Substitutions in an antibody Fv against a Rieske domain protein

The starting design was an antibody Fv whose heavy-chain CDR-H3 lay along strands of the target, a bacterial Rieske 2Fe-2S domain-containing protein. All structures and binding outcomes here were computed, not measured.

Target: MGKSRENKRKPPREGRTITVGRAESVPVGRGATVKMKDGSEIALFNVGGQFHAIENFCPHKGYPIADSRLYGNIVECEHHGWRFDVRNGECYTKAGCSLERFDVAIEDGWIRITI

Starting design: VH: QVQLQQSGAELVRAGSSVKMSCKASGYDFTEHYMNWVKQRPGQGLEWIGYIFPGSGSISYNEKFKGKTTLTVDRSSSTAYMQLRSLTSEDAAVYFCARLPYGLYIKTKGNTYSWGQGTTLTVSS VL: DIQMTQTTSSLSASLGDRVTISCRASQDLDVPFNWYQQKPDGTVKLLIYYDDDLESGVPSRFSGSGSGTDYSLTISNLEHEDIATYFCQQSDESQITFGGGTKLEIK

The two are predicted to dock like this:
């Protein structure tokens, strides 16, 4: 696990919706990091105009995945090639290593995430 | 490396208009907001608004609606700001800048940059 | 509207000193603070973004801290190049707001 990244694990679940930024700032086929005030992170992806959010903490070594290459709905961690479905967090590389997903909505061009 | 090169100083009569430019290089102009900031002599910084060159989406500080028009020319990677009905209160240095978005989304910090500023003097 | 207050408008310190510049927001919107340096020639650059992240190329003697409505920029081991005015900044869905600035001089 990446030692400097342990505090970058997902935010605790609260059931509240937060505004994280402008949808147009994340181009189609790209990801972005959502950094919470407590230092936790969410990876946000724009796939064909649809937004998906999962943990920004690869279970292998804790590496971030938000800037990793997208192939359709699949993000591939650039360090060891672990693959995740961004829609649901499912890990295709190793069973039992799925990532939590978060609900995302776009309202008036603003990205809202429920944590 | 990101560079924002602003047009030269302007001396303009009260009541008229001025249009200044900000030419961007070293990044994809269409993927990042361009902000404009006012600084009167010896004063702090005041946000005017931003434009997203990829879509033309604009947000203005309410104080500057009616005073300011923001535009872009994507083919030349240039942002423009027009000020109308100039008064002595408009005499200032004006910056273009790529700023952090200020909410939860974090972008790479080394892509943030300020232009050198354009000084506007308003004559009576 | 958010008001950003830097109560100290100017500050004098000696080379090698540790200085702290304070910034207060009028309300807690749970959004990040950023810090900028404006050199005497008028050039502006980002120093700290998202409360405590150091911009690339900025010396590690600069650091940001704070929570709620109260934030600080700390400069350790002050150098001649640190002569500048320092601005805090915060934004929400409708506005970007800067503090009034703190001018730092070297004795």
């Amino acid at each position: 696990m990446g030692k400097s990244r342990e505090n970058k694990r997902k935010p605790p679940r609260e059931g509240r919706t937060i505004t994280v930024g402008r949808a147009e700032s994340v181009p189609v086929g790209r990801g972005a990091t959502v950094k919470m005030k407590d230092g936790s992170e969410i990876a946000l992806f724009n796939v064909g105009g649809q937004f998906h959010a999962i943990e920004n903490f690869c279970p292998h070594k804790g590496y971030p995945i938000a800037d990793s290459r997208l192939y359709g709905n699949i993000v591939e961690c650039e360090h060891h090639g672990w693959r995740f479905d961004v829609r649901n967090g499912e890990c295709y590389t190793k069973a039992g290593c799925s990532l939590e997903r978060f609900d995302v909505a776009i309202e008036d061009g603003w990205i809202r995430i429920t944590i | 490396q990101v560079q924002l090169q602003q047009s030269g100083a302007e001396l303009v009569r009260a009541g008229s208009s001025v249009k200044m430019s900000c030419k961007a290089s070293g990044y994809d102009f269409t993927e990042h907001y361009m902000n404009w900031v006012k600084q009167r002599p010896g004063q702090g910084l005041e946000w005017i608004g931003y434009i997203f060159p990829g879509s033309g989406s604009i947000s203005y500080n309410e104080k500057f609606k009616g005073k300011t028009t923001l535009t872009v020319d994507r083919s030349s990677s240039t942002a423009y700001m027009q000020l109308r009905s100039l008064t002595s209160e408009d005499a200032a240095v004006y910056f273009c800048a790529r700023l952090p978005y200020g909410l939860y989304i974090k972008t790479k910090g080394n892509t943030y940059s300020w232009g050198q500023g354009t000084t506007l003097t308003v004559s009576s | 509207d958010i008001q950003m207050t830097q109560t100290t408008s100017s500050l004098s310190a000696s080379l090698g000193d540790r200085v702290t510049i304070s910034c207060r927001a009028s309300q807690d919107l749970d959004v990040p603070f950023n810090w900028y340096q404006q050199k005497p020639d008028g050039t502006v650059k980002l120093l700290i973004y998202y409360d405590d992240d150091l911009e690339s190329g900025v010396p590690s003697r600069f650091s940001g801290s704070g929570s709620g409505t109260d934030y600080s920029l700390t400069i350790s081991n002050l150098e001649h190049e640190d002569i500048a005015t320092y601005f805090c900044q915060q934004s929400d869905e409708s506005q970007i707001t800067f503090g009034g600035g703190t001018k730092l001089e070297i004795k």

Numbering runs sequentially along each chain. Heavy-chain Y104, I105 and K106 made backbone hydrogen bonds with target V20, T33 and K35, while heavy-chain Y33, F52, S55 and S57 surrounded target E24. Light-chain aspartates paired with target K35 and K37, and light-chain E93 with target R112.

A quick pass on heavy-chain F52R predicted much weaker binding. This CDR-H2 position still rested against target E24, but the hydrogen bond from heavy-chain S55 to that glutamate disappeared, as did the salt bridge from heavy-chain E31 to target R30. A complementary charge apparently could not replace the ring.

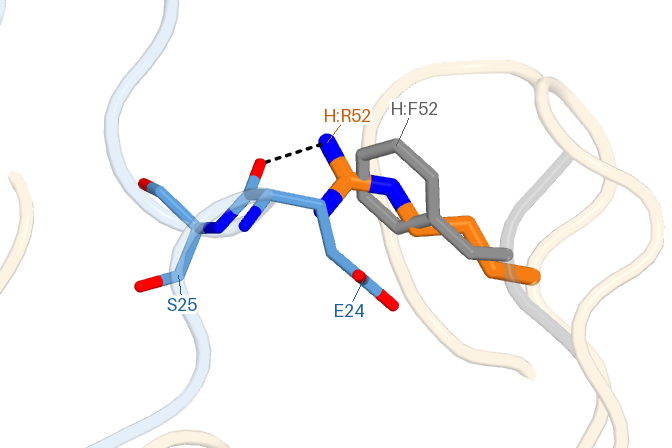
Heavy-chain F52R near target E24 and S25, with the old side chain gray, the new one orange and target residues blue. Throughout, dashed lines are the polar contacts of just the one model drawn; the description keeps to bonds found in a majority of the models.

Predicted affinity after heavy-chain F52N was greatly reduced. The small amide replaced the ring that had lain against target E24, but no reliable pose emerged to explain the loss.

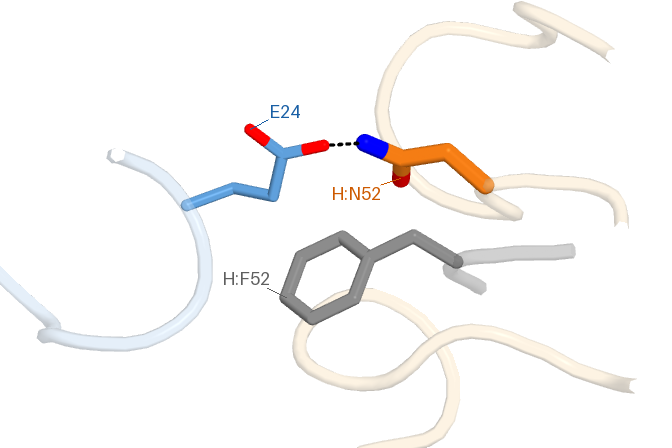
Heavy-chain F52N beside target E24.

According to the structural model, heavy-chain Y104L increased binding. Tyrosine had touched target I18, V20 and M36. Leucine packed only against V20 but preserved the backbone bonds to target V20 and K35. The contacts did not explain the gain, though a smaller hydrophobic group may have fitted more easily between the strands. This variant became the working design.

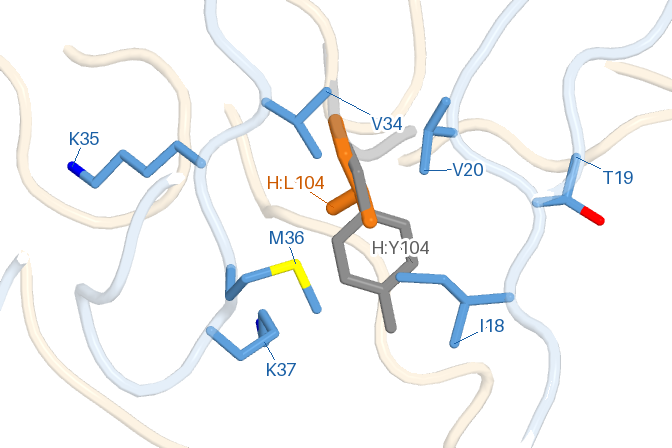
Heavy-chain Y104L among target I18, V20, K35 and M36.

With heavy-chain I105Y, the complex was expected to form less readily. Isoleucine had bonded to the backbone of target V20 and nestled against V20 and G21. Tyrosine sat at target T33 and K35 instead, and light-chain D52 lost its salt bridge to that lysine. The ring was probably too bulky for the original site, and isoleucine stayed.

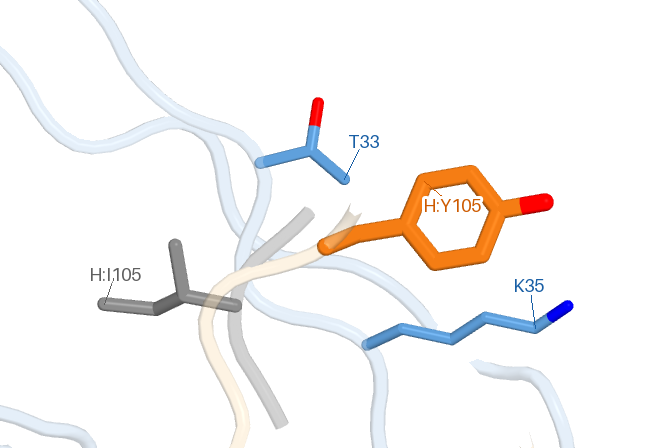
Heavy-chain I105Y near target T33 and K35, with the old binder overlaid on the new pose.

Heavy-chain Y101F seemed binding-neutral in the prediction. Without its hydroxyl, this CDR-H3 ring moved from target W110 to R22. At target K35, a backbone hydrogen bond from light-chain Y50 appeared and the salt bridge from light-chain D52 vanished. These changes may have offset each other, and the substitution was not kept.

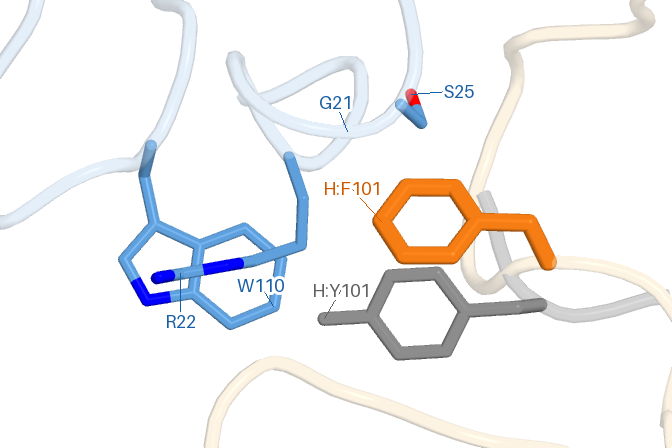
Heavy-chain Y101F with target G21, R22, S25 and W110.

Modelled affinity improved after heavy-chain G102S. Glycine had only grazed target V20 and G21, and serine added just a faint touch on target S25. With so little new contact, the benefit may have come from restricting the flexibility of CDR-H3. Serine joined the working design.

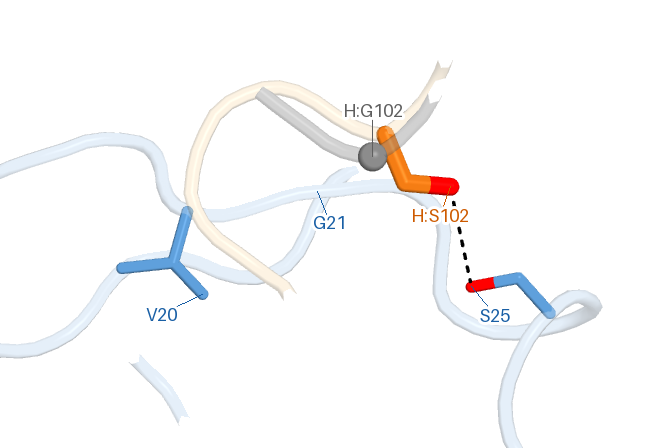
Heavy-chain G102S near target V20, G21 and S25.

Light-chain V31Q, D53E and E93W together sharply decreased binding, according to the model. The first two preserved their respective contacts with target K37 and K35. Tryptophan in CDR-L3 lay against target T19, V20 and W110, but gave up glutamate's hydrogen bond to T19 and salt bridge to R112. That loss was the likeliest cause, although this variant did not isolate it. None of the three was kept.

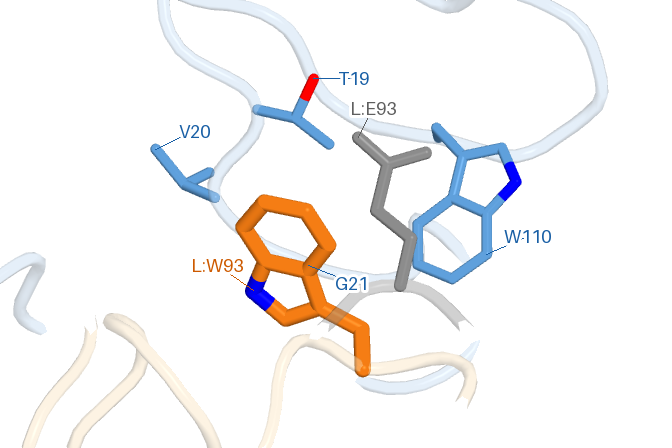
Light-chain E93W near target T19, V20 and W110, with the old binder overlaid on the new pose.

After heavy-chain I105F, the complex was predicted to form less readily. As with tyrosine, the backbone bond moved from target V20 to T33. The pose shifted, and heavy-chain L104 and K106 lost their backbone bonds to target K35 and T33, respectively. Both rings thus seemed to disturb the loop's alignment, implicating bulk more than the hydroxyl. Isoleucine was retained.

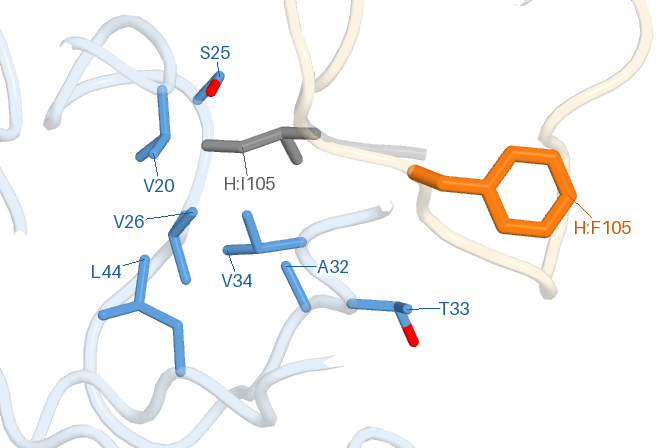
Heavy-chain I105F among target V20, V26, T33 and L44.

A quick pass on heavy-chain Y101D with light-chain V31T and P32F predicted stronger binding. In CDR-L1, proline had scarcely reached target K37, whereas phenylalanine spread across target K35, M36 and K37. Threonine kept valine's backbone hydrogen bond to K37. Heavy-chain position 101 went from brushing target R22 to having no stable contact. The new aromatic packing was a plausible contributor, but credit could not be divided. All three entered the working design.

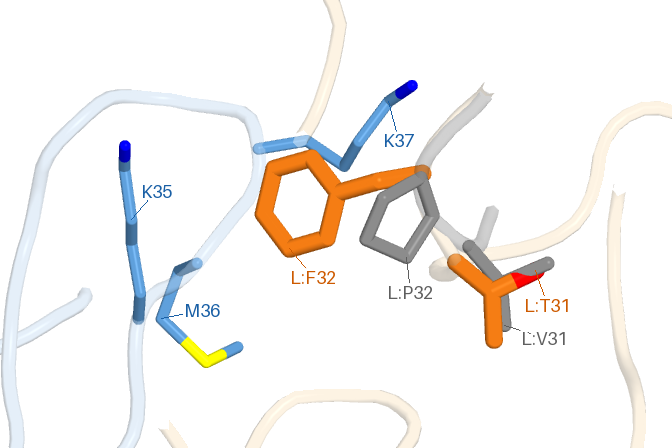
Light-chain P32F and V31T beside target K35, M36 and K37.

Computed affinity after heavy-chain L103H was reduced. Leucine had leaned on target G21 and W110. Histidine moved to target V20 and bonded to the backbone of K35, while heavy-chain L104 lost its backbone bonds to both. Leucine's hydrophobic contact probably helped position the loop, and it stayed.

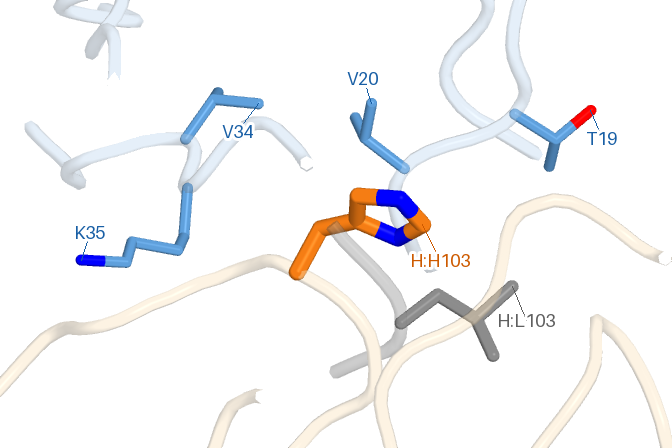
Heavy-chain L103H near target V20 and K35, with the old binder overlaid on the new pose.

According to the model, heavy-chain S57T, S102G and L104R together decreased binding. Threonine kept the hydrogen bond to target E24, and glycine made only glancing contacts. Arginine left target V20 and K35 for T33 and a salt bridge with target E41. The pose shifted, taking heavy-chain L103 off target W110 and heavy-chain I105 off target V20. Either the new charge or the reversal of the earlier serine gain could have contributed. The variant was dropped.

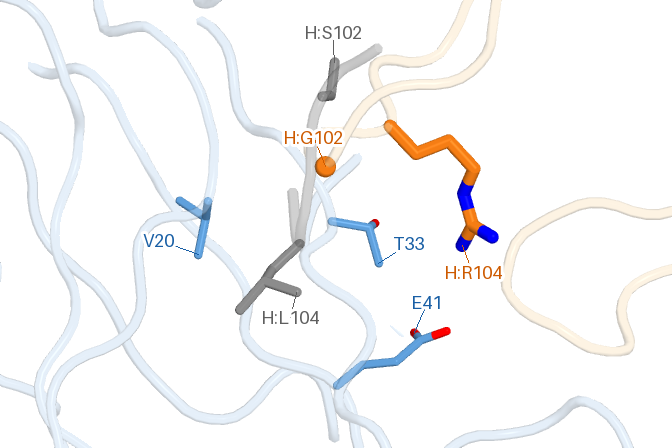
Heavy-chain L104R and S102G near target V20, T33 and E41, with the old binder overlaid on the new pose.

With heavy-chain F52Y, the complex was expected to form about as readily as before. Tyrosine preserved the packing against target E24 and added a hydrogen bond to its backbone, without clear benefit. Set beside arginine and asparagine, this suggested that the ring was what mattered. Phenylalanine remained.

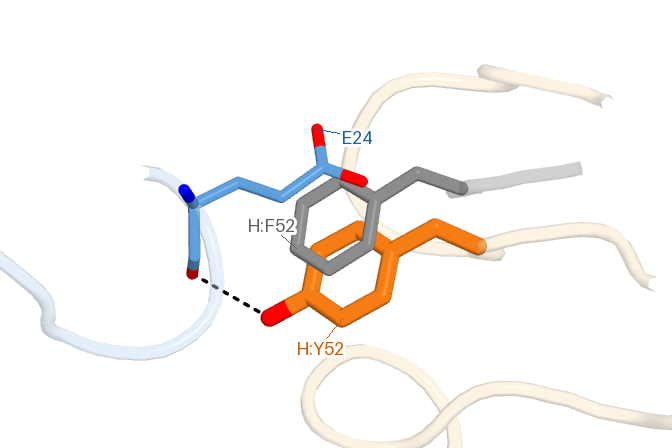
Heavy-chain F52Y beside target E24.

Heavy-chain Y50S looked neutral for predicted binding. This CDR-H2 tyrosine had only skimmed target R22 and W110, and serine made no lasting contact, so there was presumably little to lose. The working design was unchanged.

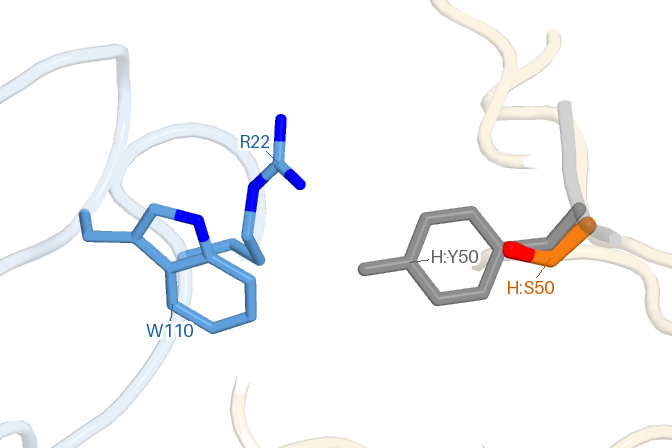
Heavy-chain Y50S with target R22 and W110.

Predicted affinity after heavy-chain F52S and L104F with light-chain Y50V fell steeply. Serine replaced ring packing at target E24 with a hydrogen bond, while heavy-chain S57 lost its own bond there. Heavy-chain F104 kept the backbone pairing and also touched target T19, and light-chain V50 still met target K35. Losing the ring at heavy-chain position 52 fitted the earlier results, though the other substitutions could not be cleared. None was carried forward.

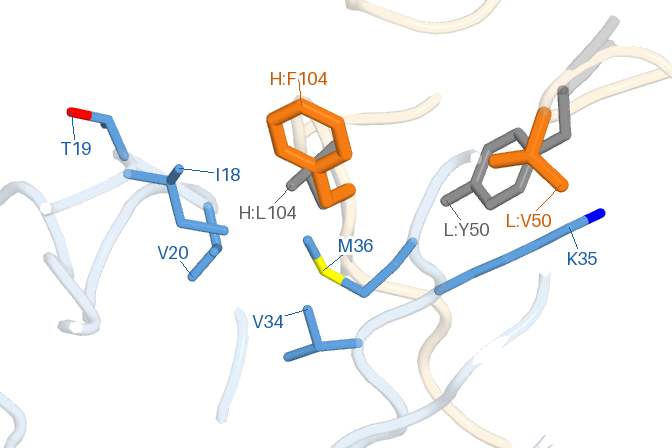
Heavy-chain L104F and light-chain Y50V among target T19, V20, K35 and M36.

In the structural model, light-chain E93P greatly decreased binding. Proline still touched target W110 but lost the hydrogen bond to target T19 and the salt bridge to R112. The pose shifted, and heavy-chain Y33 and S55 lost hydrogen bonds to target R22 and E24, respectively. Proline may also have strained the loop, but both replacements here pointed to the value of the carboxylate. Glutamate stayed.

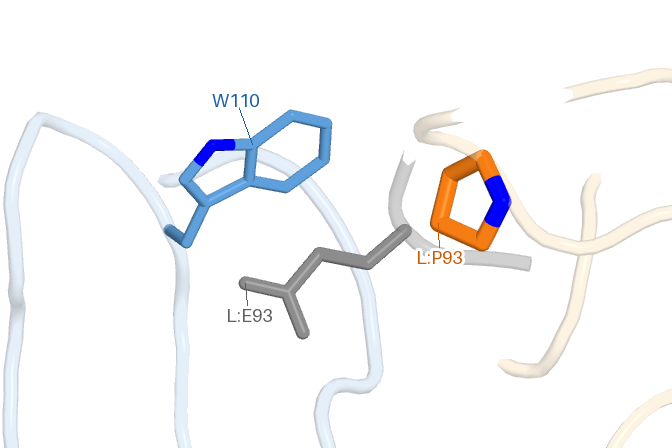
Light-chain E93P beside target W110.

The best design overall carried heavy-chain Y101D, G102S and Y104L with light-chain V31T and P32F. It was predicted to bind far better than the start, with a confidently modelled interface.

Final design: VH: QVQLQQSGAELVRAGSSVKMSCKASGYDFTEHYMNWVKQRPGQGLEWIGYIFPGSGSISYNEKFKGKTTLTVDRSSSTAYMQLRSLTSEDAAVYFCARLPDSLLIKTKGNTYSWGQGTTLTVSS VL: DIQMTQTTSSLSASLGDRVTISCRASQDLDTFFNWYQQKPDGTVKLLIYYDDDLESGVPSRFSGSGSGTDYSLTISNLEHEDIATYFCQQSDESQITFGGGTKLEIK

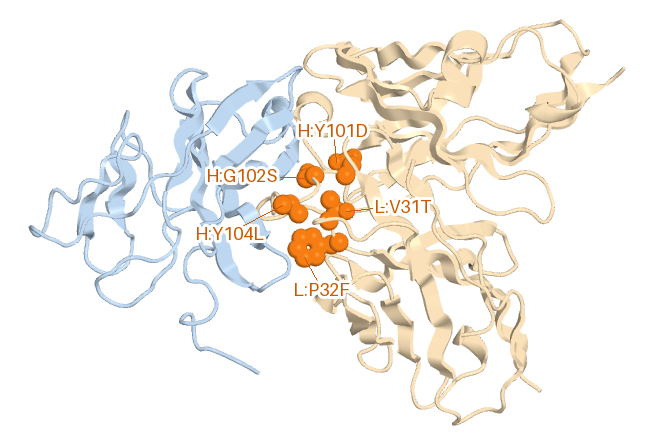
The final complex, with the target pale blue, the binder pale orange and side chains that differ from the start as orange spheres.

Against this target, the predictions favored a CDR-H3 whose backbone paired with target V20, T33 and K35, with aliphatic side chains at heavy-chain positions 103 to 105 and serine over glycine at 102. They favored an aromatic ring at heavy-chain position 52 against target E24, amid hydrogen bonds from heavy-chain Y33, S55 and S57. On the light chain, they favored glutamate at 93 facing target T19 and R112. The best design also kept acidic light-chain residues at 51 and 53 opposite the target lysines, and gained light-chain F32, whose support came only from a combined variant.

Heavy-chain positions 50 and 101 tolerated change. The predictions disfavored removing the ring at heavy-chain 52, placing histidine at 103 or aromatics at 105, and losing the light-chain E93 carboxylate. New contacts, even a salt bridge, did not improve predicted binding when CDR-H3 slipped out of its backbone pairing.